# Designing a minibinder against a DUF1488 family protein

The target is a DUF1488 family protein from *Sphingomonas psychrotolerans*.

Target sequence: MIPHWRPGMPNRLEIDQASVTDNDLTRQVEFTAELDGDEREFAVKYAVLKELSGDEPDEDALELFERFSDEIADICAEAALQRPSASVVIVDENDLE

Starting binder, 83 residues: NNLFNLGPEEMEEMLIQFQIAYSKIQKAAKAKMKEKGVKTKEFQKALKEYLIEVFSNGGTVSEKDIKEIASEIVEKVVKEKNQ

Backbone model:
Amino acid sequence: MIPHWRPGMPNRLEIDQASVTDNDLTRQVEFTAELDGDEREFAVKYAVLKELSGDEPDEDALELFERFSDEIADICAEAALQRPSASVVIVDENDLE
Amino acid sequence: NNLFNLGPEEMEEMLIQFQIAYSKIQKAAKAKMKEKGVKTKEFQKALKEYLIEVFSNGGTVSEKDIKEIASEIVEKVVKEKNQ
């Protein structure tokens, strides 16, 4: 832990809601988000939505994405930190652990 | 322009280009879809039909055409809903 860390500075993803797009060809929800001032591109696989919700995303992946947006943002932030060189951070079920 | 002349590597590249175009066009259409009340599934159906036709005829999607195609597909969906 860095001892100079300031309270009230969240280390979470700021999702650009206008960018959120369902891609049912690749079975993923795609978006742009900001983490610590850096803009990154993300894809969250339907498998993640299924694991979080217990439901198949075929009805409305965007509704499930929004419903679990806090959990998704946390998972995506962690994945982005572990993959600083990725042009698109692809988050799948393996990232849930 | 004949799909029957494509080898396995060329077919894979075509499918990758199809997926790239699909994503870019849908992203470009998002604001107009909201403005015109076009639902994601309605747009996706029309976009897939368009891209299948383009790529089946050996065509491609140029980056410079993305916004125009997005707008045209939104307008097509709106027109079909008004029938």

All structures and changes in binding described here are computed predictions, not measurements.

## Contacts along target residues 18 to 25

Step 1 makes G7S and Q26N in the starting binder, which is the first parent, meaning the best design so far. Binder Gly7 lies in a loop with no steady target contact. Gln26, in helix 1, rests against target Thr21 and hydrogen-bonds to the backbone of Asp22. Modeling suggests that the binder loses affinity. The variant has no reliably placed complex, so neither substitution can be singled out, and both are dropped.

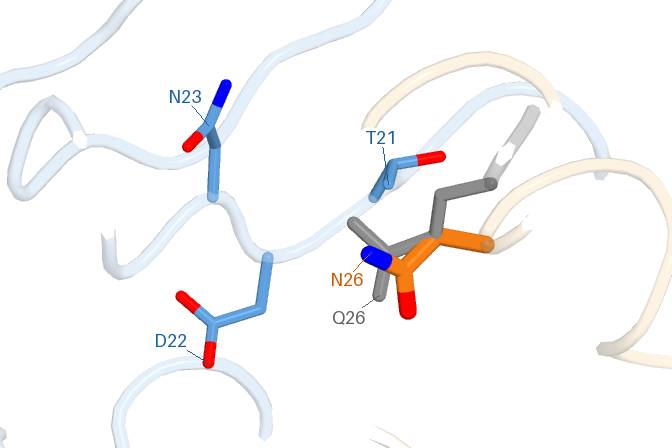
Q26N beside target Thr21, Asp22 and Asn23, with the old side chain gray, the new one orange and target residues blue. In every panel, a dashed line is a polar contact in that particular model; the text counts only contacts that most of the models share.

Step 2 combines K30F, K41L and K48L. Binder Lys30, in helix 1, lies against target Ala18 and Val20 and hydrogen-bonds to the Val20 backbone. Lys41 and Lys48, in helix 2, form salt bridges with target Asp24. With these substitutions, predicted binding comes out weaker than the parent's. No dependable pose emerges. Hydrophobic side chains cannot replace the lost polar bonds, which may leave Asp24 without a partner.

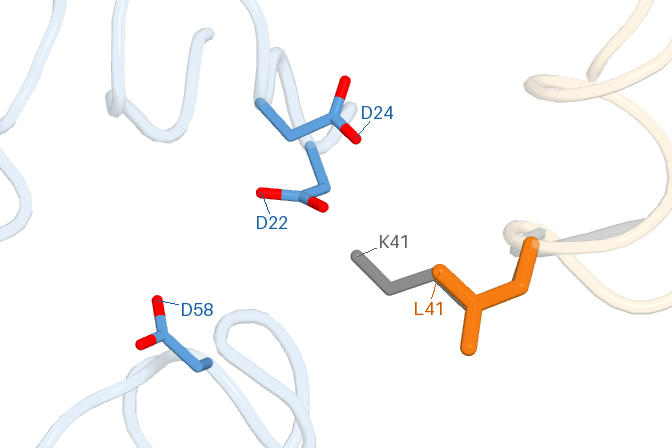
K41L, overlaid on the parent's pose, near target Asp22, Asp24 and Asp58.

Step 3 introduces F18H, Q26K and K41R. Binder Phe18, in helix 1, packs against target Leu25, while Gln26 and Lys41 hold the contacts just described. For predicted binding, the combination is detrimental. The model cannot settle on a complex. Arginine preserves the charge at 41, but histidine is a more polar neighbor for leucine, and lysine at 26 exchanges an amide for a charge. Any of the three could contribute.

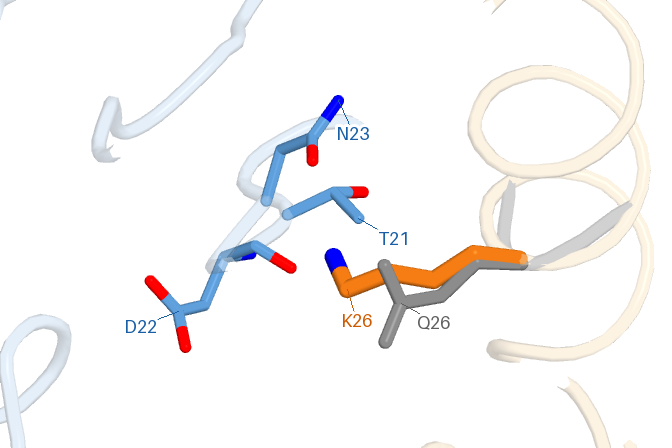
Q26K, overlaid on the parent's pose, near target Thr21, Asp22 and Asn23.

Step 4 makes Q26N, K30S and E68R. Binder Gln26 and Lys30 face the target stretch from Ala18 to Asp22, whereas Glu68, in helix 3, has no steady contact. The prediction is enhanced binding, and this variant becomes the parent.

Asn26 keeps the hydrogen bond to the target's Asp22 backbone, Ser30 bonds to the Val20 backbone and to Thr21, and Arg68 still has no lasting contact. Elsewhere, binder Gln19 meets target Leu25, Ser23 bonds to Asn23, and Lys27 pairs with Glu41. Shorter polar side chains may let helix 1 sit more snugly, although no single substitution can be credited. Q26N also appeared in step 1, so its companions evidently matter.

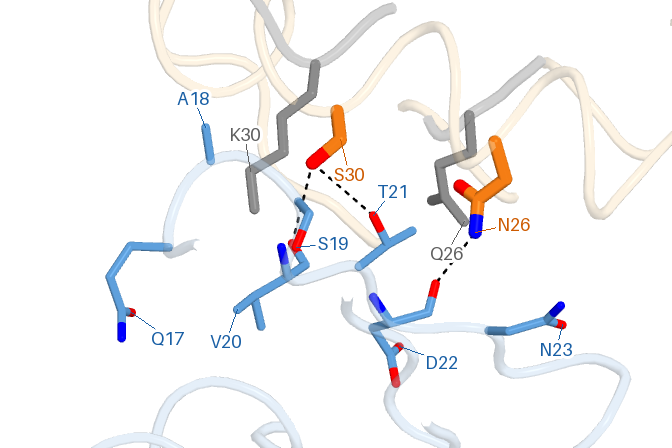
K30S and Q26N alongside target residues Gln17 to Asn23.

## Helix 1 and target Thr21, Asn23 and Thr26

Step 5 combines Q19T, S30K and V54A. Binder Gln19 lies against target Leu25 and Thr26, Ser30 bonds to Val20 and Thr21, and Val54, in helix 2, makes no steady contact. Relative to the parent, predicted affinity decreases sharply. No trustworthy pose remains to inspect. Lysine may undo the close fit of Ser30, but the shorter residue at 19 or altered packing within the binder at 54 could also matter.

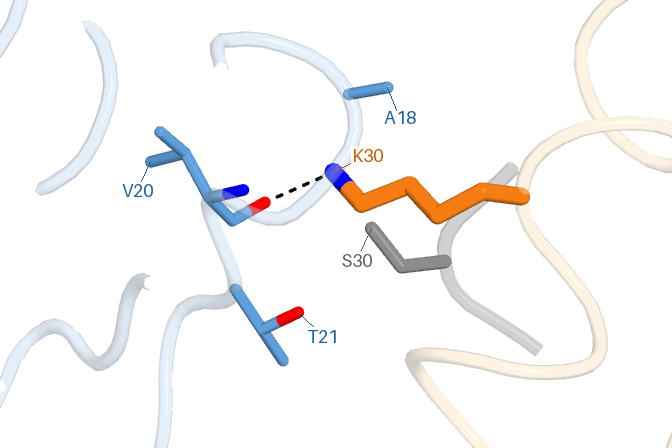
S30K near target Ala18, Val20 and Thr21.

Step 6 pairs S23A with K48S. Binder Ser23, in helix 1, hydrogen-bonds to target Asn23, and Lys48 forms its salt bridge with Asp24. What the pair does to predicted binding is weaken it greatly. The binder's placement becomes uncertain. Alanine lacks the hydroxyl, and serine has neither lysine's charge nor its reach, so the loss of either interaction may be responsible.

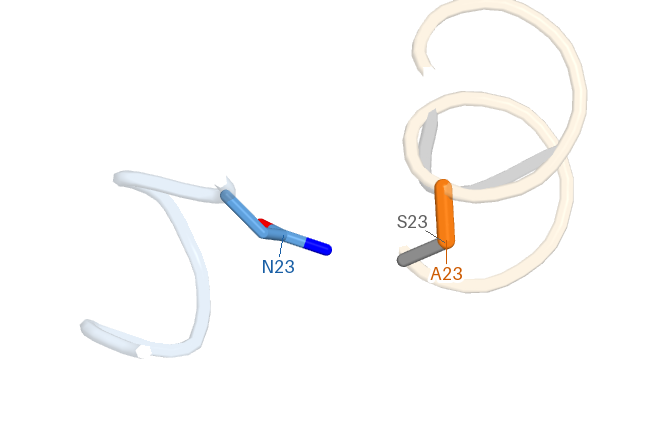
S23A, overlaid on the parent's pose, beside target Asn23.

Step 7 makes K27R alone. Binder Lys27, in helix 1, forms a salt bridge with target Glu41. Modeling suggests that the binder gains affinity, and Arg27 is carried forward. The arginine only grazes target Thr21, and the salt bridge is gone. Binder Asn26 now packs against Thr21, while Gln19 loses touch with Leu25. The gain belongs to this substitution, but the contacts do not clearly explain it; a subtle reseating of the helix is one possibility.

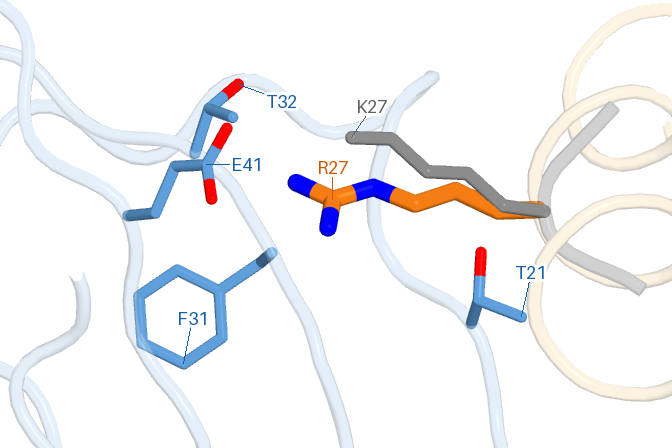
K27R among target Thr21, Phe31, Thr32 and Glu41.

## Helix 2 and target Asp22

Step 8 makes T40Y. Binder Thr40, in helix 2, sits against target Asp22 and Leu62. With tyrosine here, modeled binding comes out weaker than the parent's.

The ring keeps those neighbors and also reaches target Thr21. Binder Gln19 regains Leu25, and Lys41 forms a salt bridge with target Glu59. However, binder Asn26 no longer packs against Thr21, and Ser30 loses its hydrogen bonds to the backbone of Ala18 and Val20. The bulky ring probably nudges helix 1 away from contacts that are worth more than the new ones.

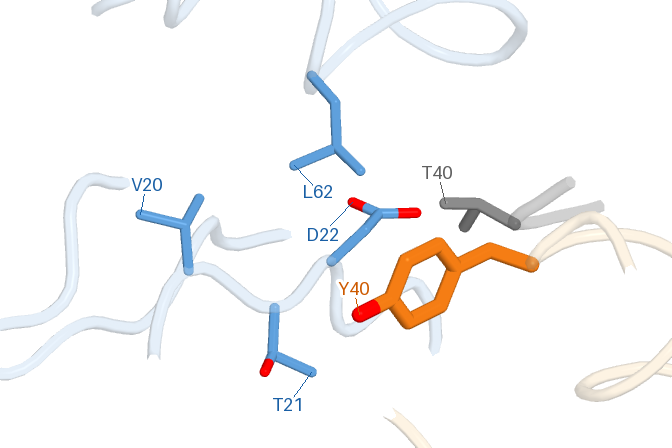
T40Y near target Val20, Thr21, Asp22 and Leu62.

Step 9 introduces N26W, K41P and Q44G. Binder Asn26 contacts target Thr21 and the Asp22 backbone. Lys41 now bonds to the target's Asp58 backbone and lies against Glu59. Gln44, in helix 2, hydrogen-bonds to both the backbone and side chain of Asp22 and packs against Asp24. For predicted binding, these substitutions are strongly detrimental. No convincing complex forms. Tryptophan may crowd the site, proline and glycine tend to destabilize helices, and glycine has no side chain to hold Asp22.

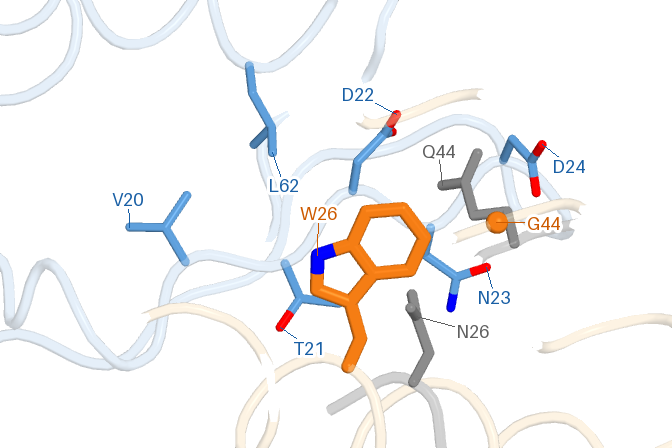
N26W and Q44G beside target Val20 to Asp24 and Leu62.

## The target surface from Asn23 to Thr26

Step 10 makes S23H, replacing the binder serine that hydrogen-bonds to target Asn23. The prediction is greatly reduced binding. The model finds no secure pose, and here a single substitution is responsible. Histidine can form hydrogen bonds, but its ring probably needs more room or a different geometry. Together with the alanine in step 6, this suggests that the position suits a side chain that is both small and polar.

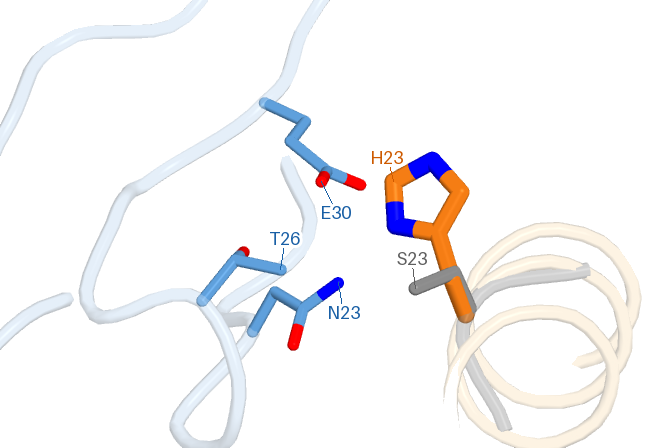
S23H, overlaid on the parent's pose, near target Asn23, Thr26 and Glu30.

Step 11 pairs L15M with Q19I, both in helix 1. Binder Leu15 has no steady target contact, and Gln19 rests against target Thr26. Against the parent, predicted affinity increases greatly, and both substitutions are kept.

Met15 makes no persistent contact either, and Ile19 only brushes target Leu25 and Thr26. Such light contact does not account for so large a gain. Isoleucine may offer a better nonpolar surface beside Leu25, or the pair may steady the helix, but their contributions cannot be separated.

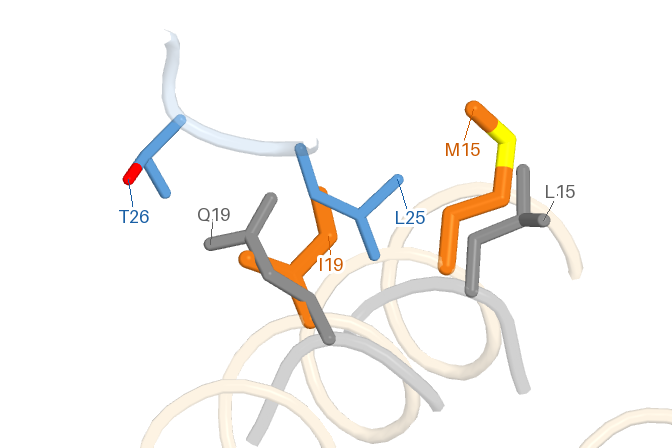
Q19I and L15M near target Leu25 and Thr26.

## Target Leu25 and the backbone around Val20

Step 12 combines F18H, S30A and K48L. Binder Phe18 packs against target Leu25. Ser30 bonds to Thr21 and to the backbone of Ala18 and Val20, while Lys48 pairs with Asp24 and also leans on Leu25. What this combination does to predicted binding is weaken it severely. The complex is left poorly defined. Losing the hydroxyl, the salt bridge and the nonpolar ring together plausibly loosens both ends of the site.

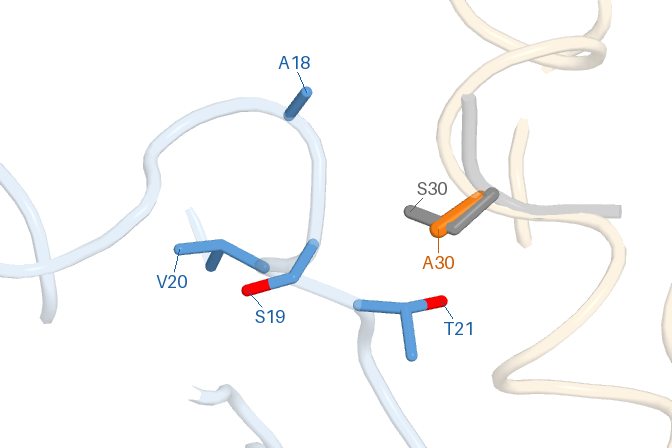
S30A beside target Ala18, Ser19, Val20 and Thr21.

Step 13 makes N26Q, R27K and S30K, restoring the starting residues at these positions. Binder Asn26 and Ser30 hold the target stretch from Ala18 to Asp22, and Arg27 now lies against target Glu30. Modeling suggests that the binder loses much of its affinity.

Gln26 makes the same contacts as Asn26, and Lys27 skims target Ser19 and Thr21. Lys30 bonds to the backbone of Gln17 and Val20, giving up the serine's bonds to Ala18 and Thr21. Binder Lys34, also in helix 1, loses its bond to the Val20 backbone. New contacts from binder Ile19 to target Thr26, Ser23 to Glu30 and Lys41 to Asp24 do not compensate. The longer residues at 26 and 30 may shift the helix, though the loss of arginine could contribute too.

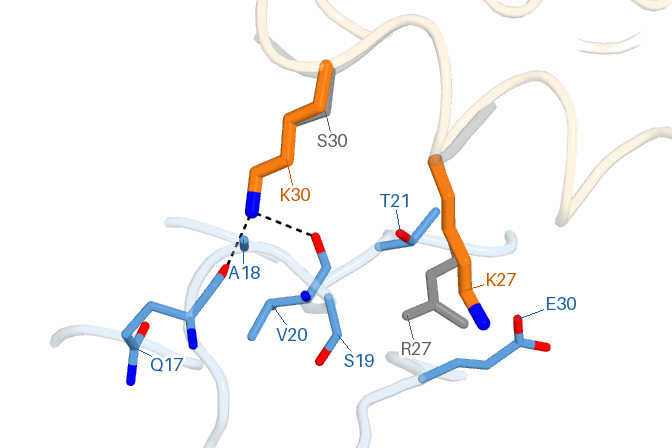
S30K and R27K near target Gln17 to Thr21 and Glu30, with the parent overlaid on the variant's pose.

Step 14 pairs F18Y with K48I. Both old binder residues touch target Leu25, and Lys48 also bridges to Asp24. With this pair, computed binding comes out far weaker than the parent's.

Tyr18 still packs against Leu25, but Ile48 has no steady contact. Binder Ile19 gains packing on Leu25, Lys41 trades the target's Asp58 backbone for a salt bridge with Glu59, and Gln44 trades the Asp22 backbone for a bond to Asp24. Binder Tyr22 stops packing against target Asn23. The missing lysine is the likelier cause, although the added hydroxyl at 18 is not tested separately.

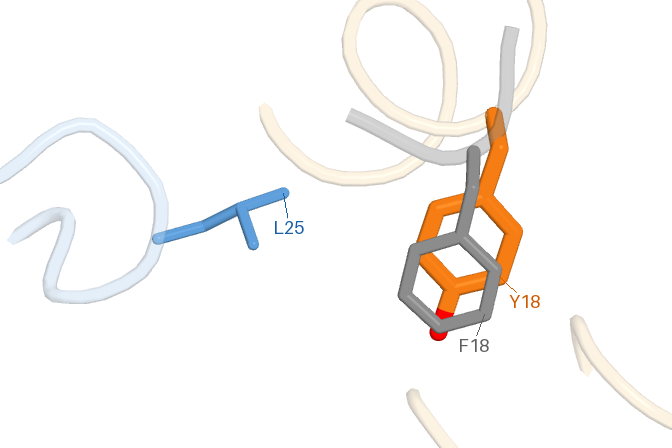
F18Y beside target Leu25.

Step 15 introduces Y22H, K34L and K48P. Binder Tyr22, in helix 1, packs against target Asn23 and Leu25 and hydrogen-bonds to Asp24. Lys34 contacts Ala18 and the Val20 backbone, and Lys48 holds Asp24 and Leu25. For predicted binding, the set is highly detrimental. No credible pose results. Histidine has less reach than tyrosine, leucine's side chain cannot hydrogen-bond, and proline removes the charge and may distort helix 2.

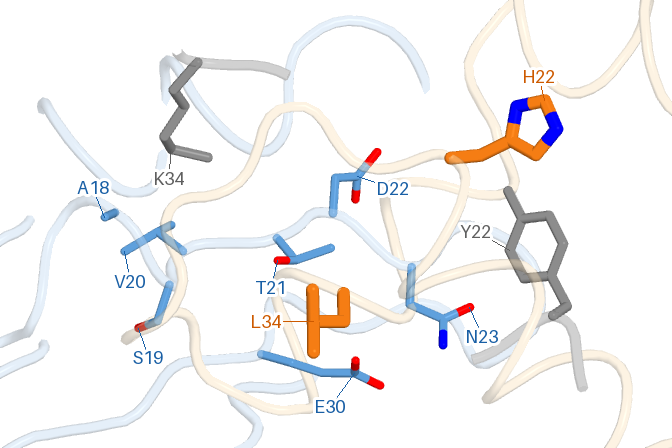
Y22H and K34L, overlaid on the parent's pose, near target Ala18 to Asn23 and Glu30.

## Around target Ala18 and Asp58

Step 16 makes A31G. Binder Ala31, in helix 1, makes only glancing contact with target Ala18. The prediction is essentially unchanged binding, and the parent is retained. Gly31 touches Ala18 just as lightly, suggesting that the methyl group adds little.

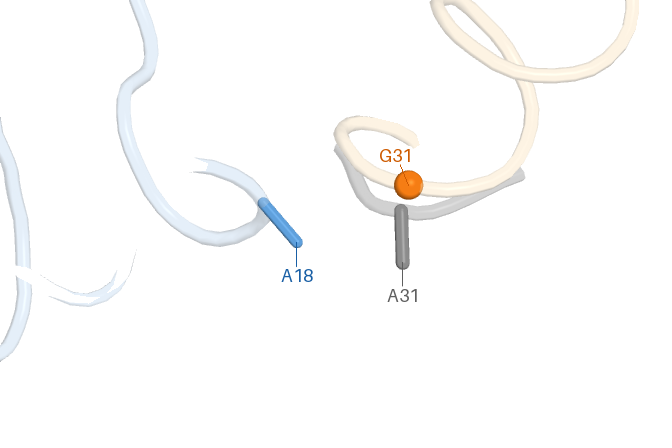
A31G beside target Ala18.

Step 17 combines S23D, K41F and Q44H. Binder Ser23 bonds to target Asn23, Lys41 bonds to the Asp58 backbone, and Gln44 engages Asp22 and Asp24. Compared with the parent, predicted affinity decreases steeply. The binder has no well-supported placement. Adding a negative charge and removing a positive one probably suits this acidic surface poorly, and histidine may not reproduce the hydrogen bonds of glutamine.

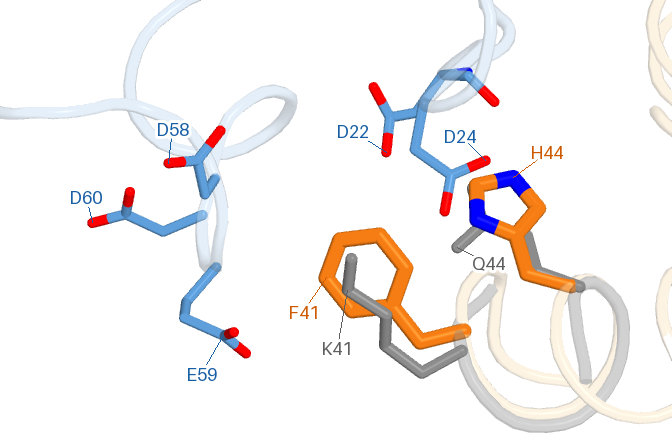
K41F and Q44H, overlaid on the parent's pose, near target Asp22, Asp24, Asp58, Glu59 and Asp60.

## What the target wants from a binder

The best design is the one from step 11, carrying L15M, Q19I, Q26N, K27R, K30S and E68R. It has a confidently modeled interface and is predicted to bind far better than the starting binder.

Final sequence: NNLFNLGPEEMEEMMIQFIIAYSKINRAASAKMKEKGVKTKEFQKALKEYLIEVFSNGGTVSEKDIKRIASEIVEKVVKEKNQ

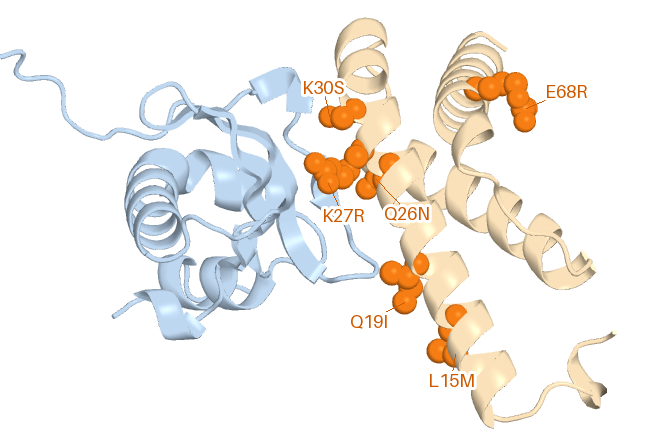
The whole final complex, with the target pale blue, the binder pale orange and side chains that differ from the start as orange spheres.

The predictions favor short polar residues along the middle of binder helix 1. Ser23 meets target Asn23, Asn26 meets Thr21 and the Asp22 backbone, and Ser30 bonds to Thr21 and the backbone of Ala18 and Val20, assisted by Lys34. Arginine is preferred to lysine at binder position 27. Around target Leu25, the favored design keeps aromatic Phe18 and Tyr22, with Ile19 and Met15 beneficial as a pair.

On binder helix 2, the predictions favor an amide at 44 for target Asp22, and lysines at 41 and 48 for the Asp58 backbone and Asp24. Every variant that replaces Lys48 fares worse, though each also carries other substitutions.

The clearest things to avoid are histidine at binder position 23 and tyrosine at 40, each unfavorable on its own. Combinations that put hydrophobic residues in place of the interface lysines, or proline in helix 2, are also disfavored. Above all, the predictions favor preserving the hydrogen bonds along target Ala18 to Asp24 over adding bulk or salt bridges at their expense.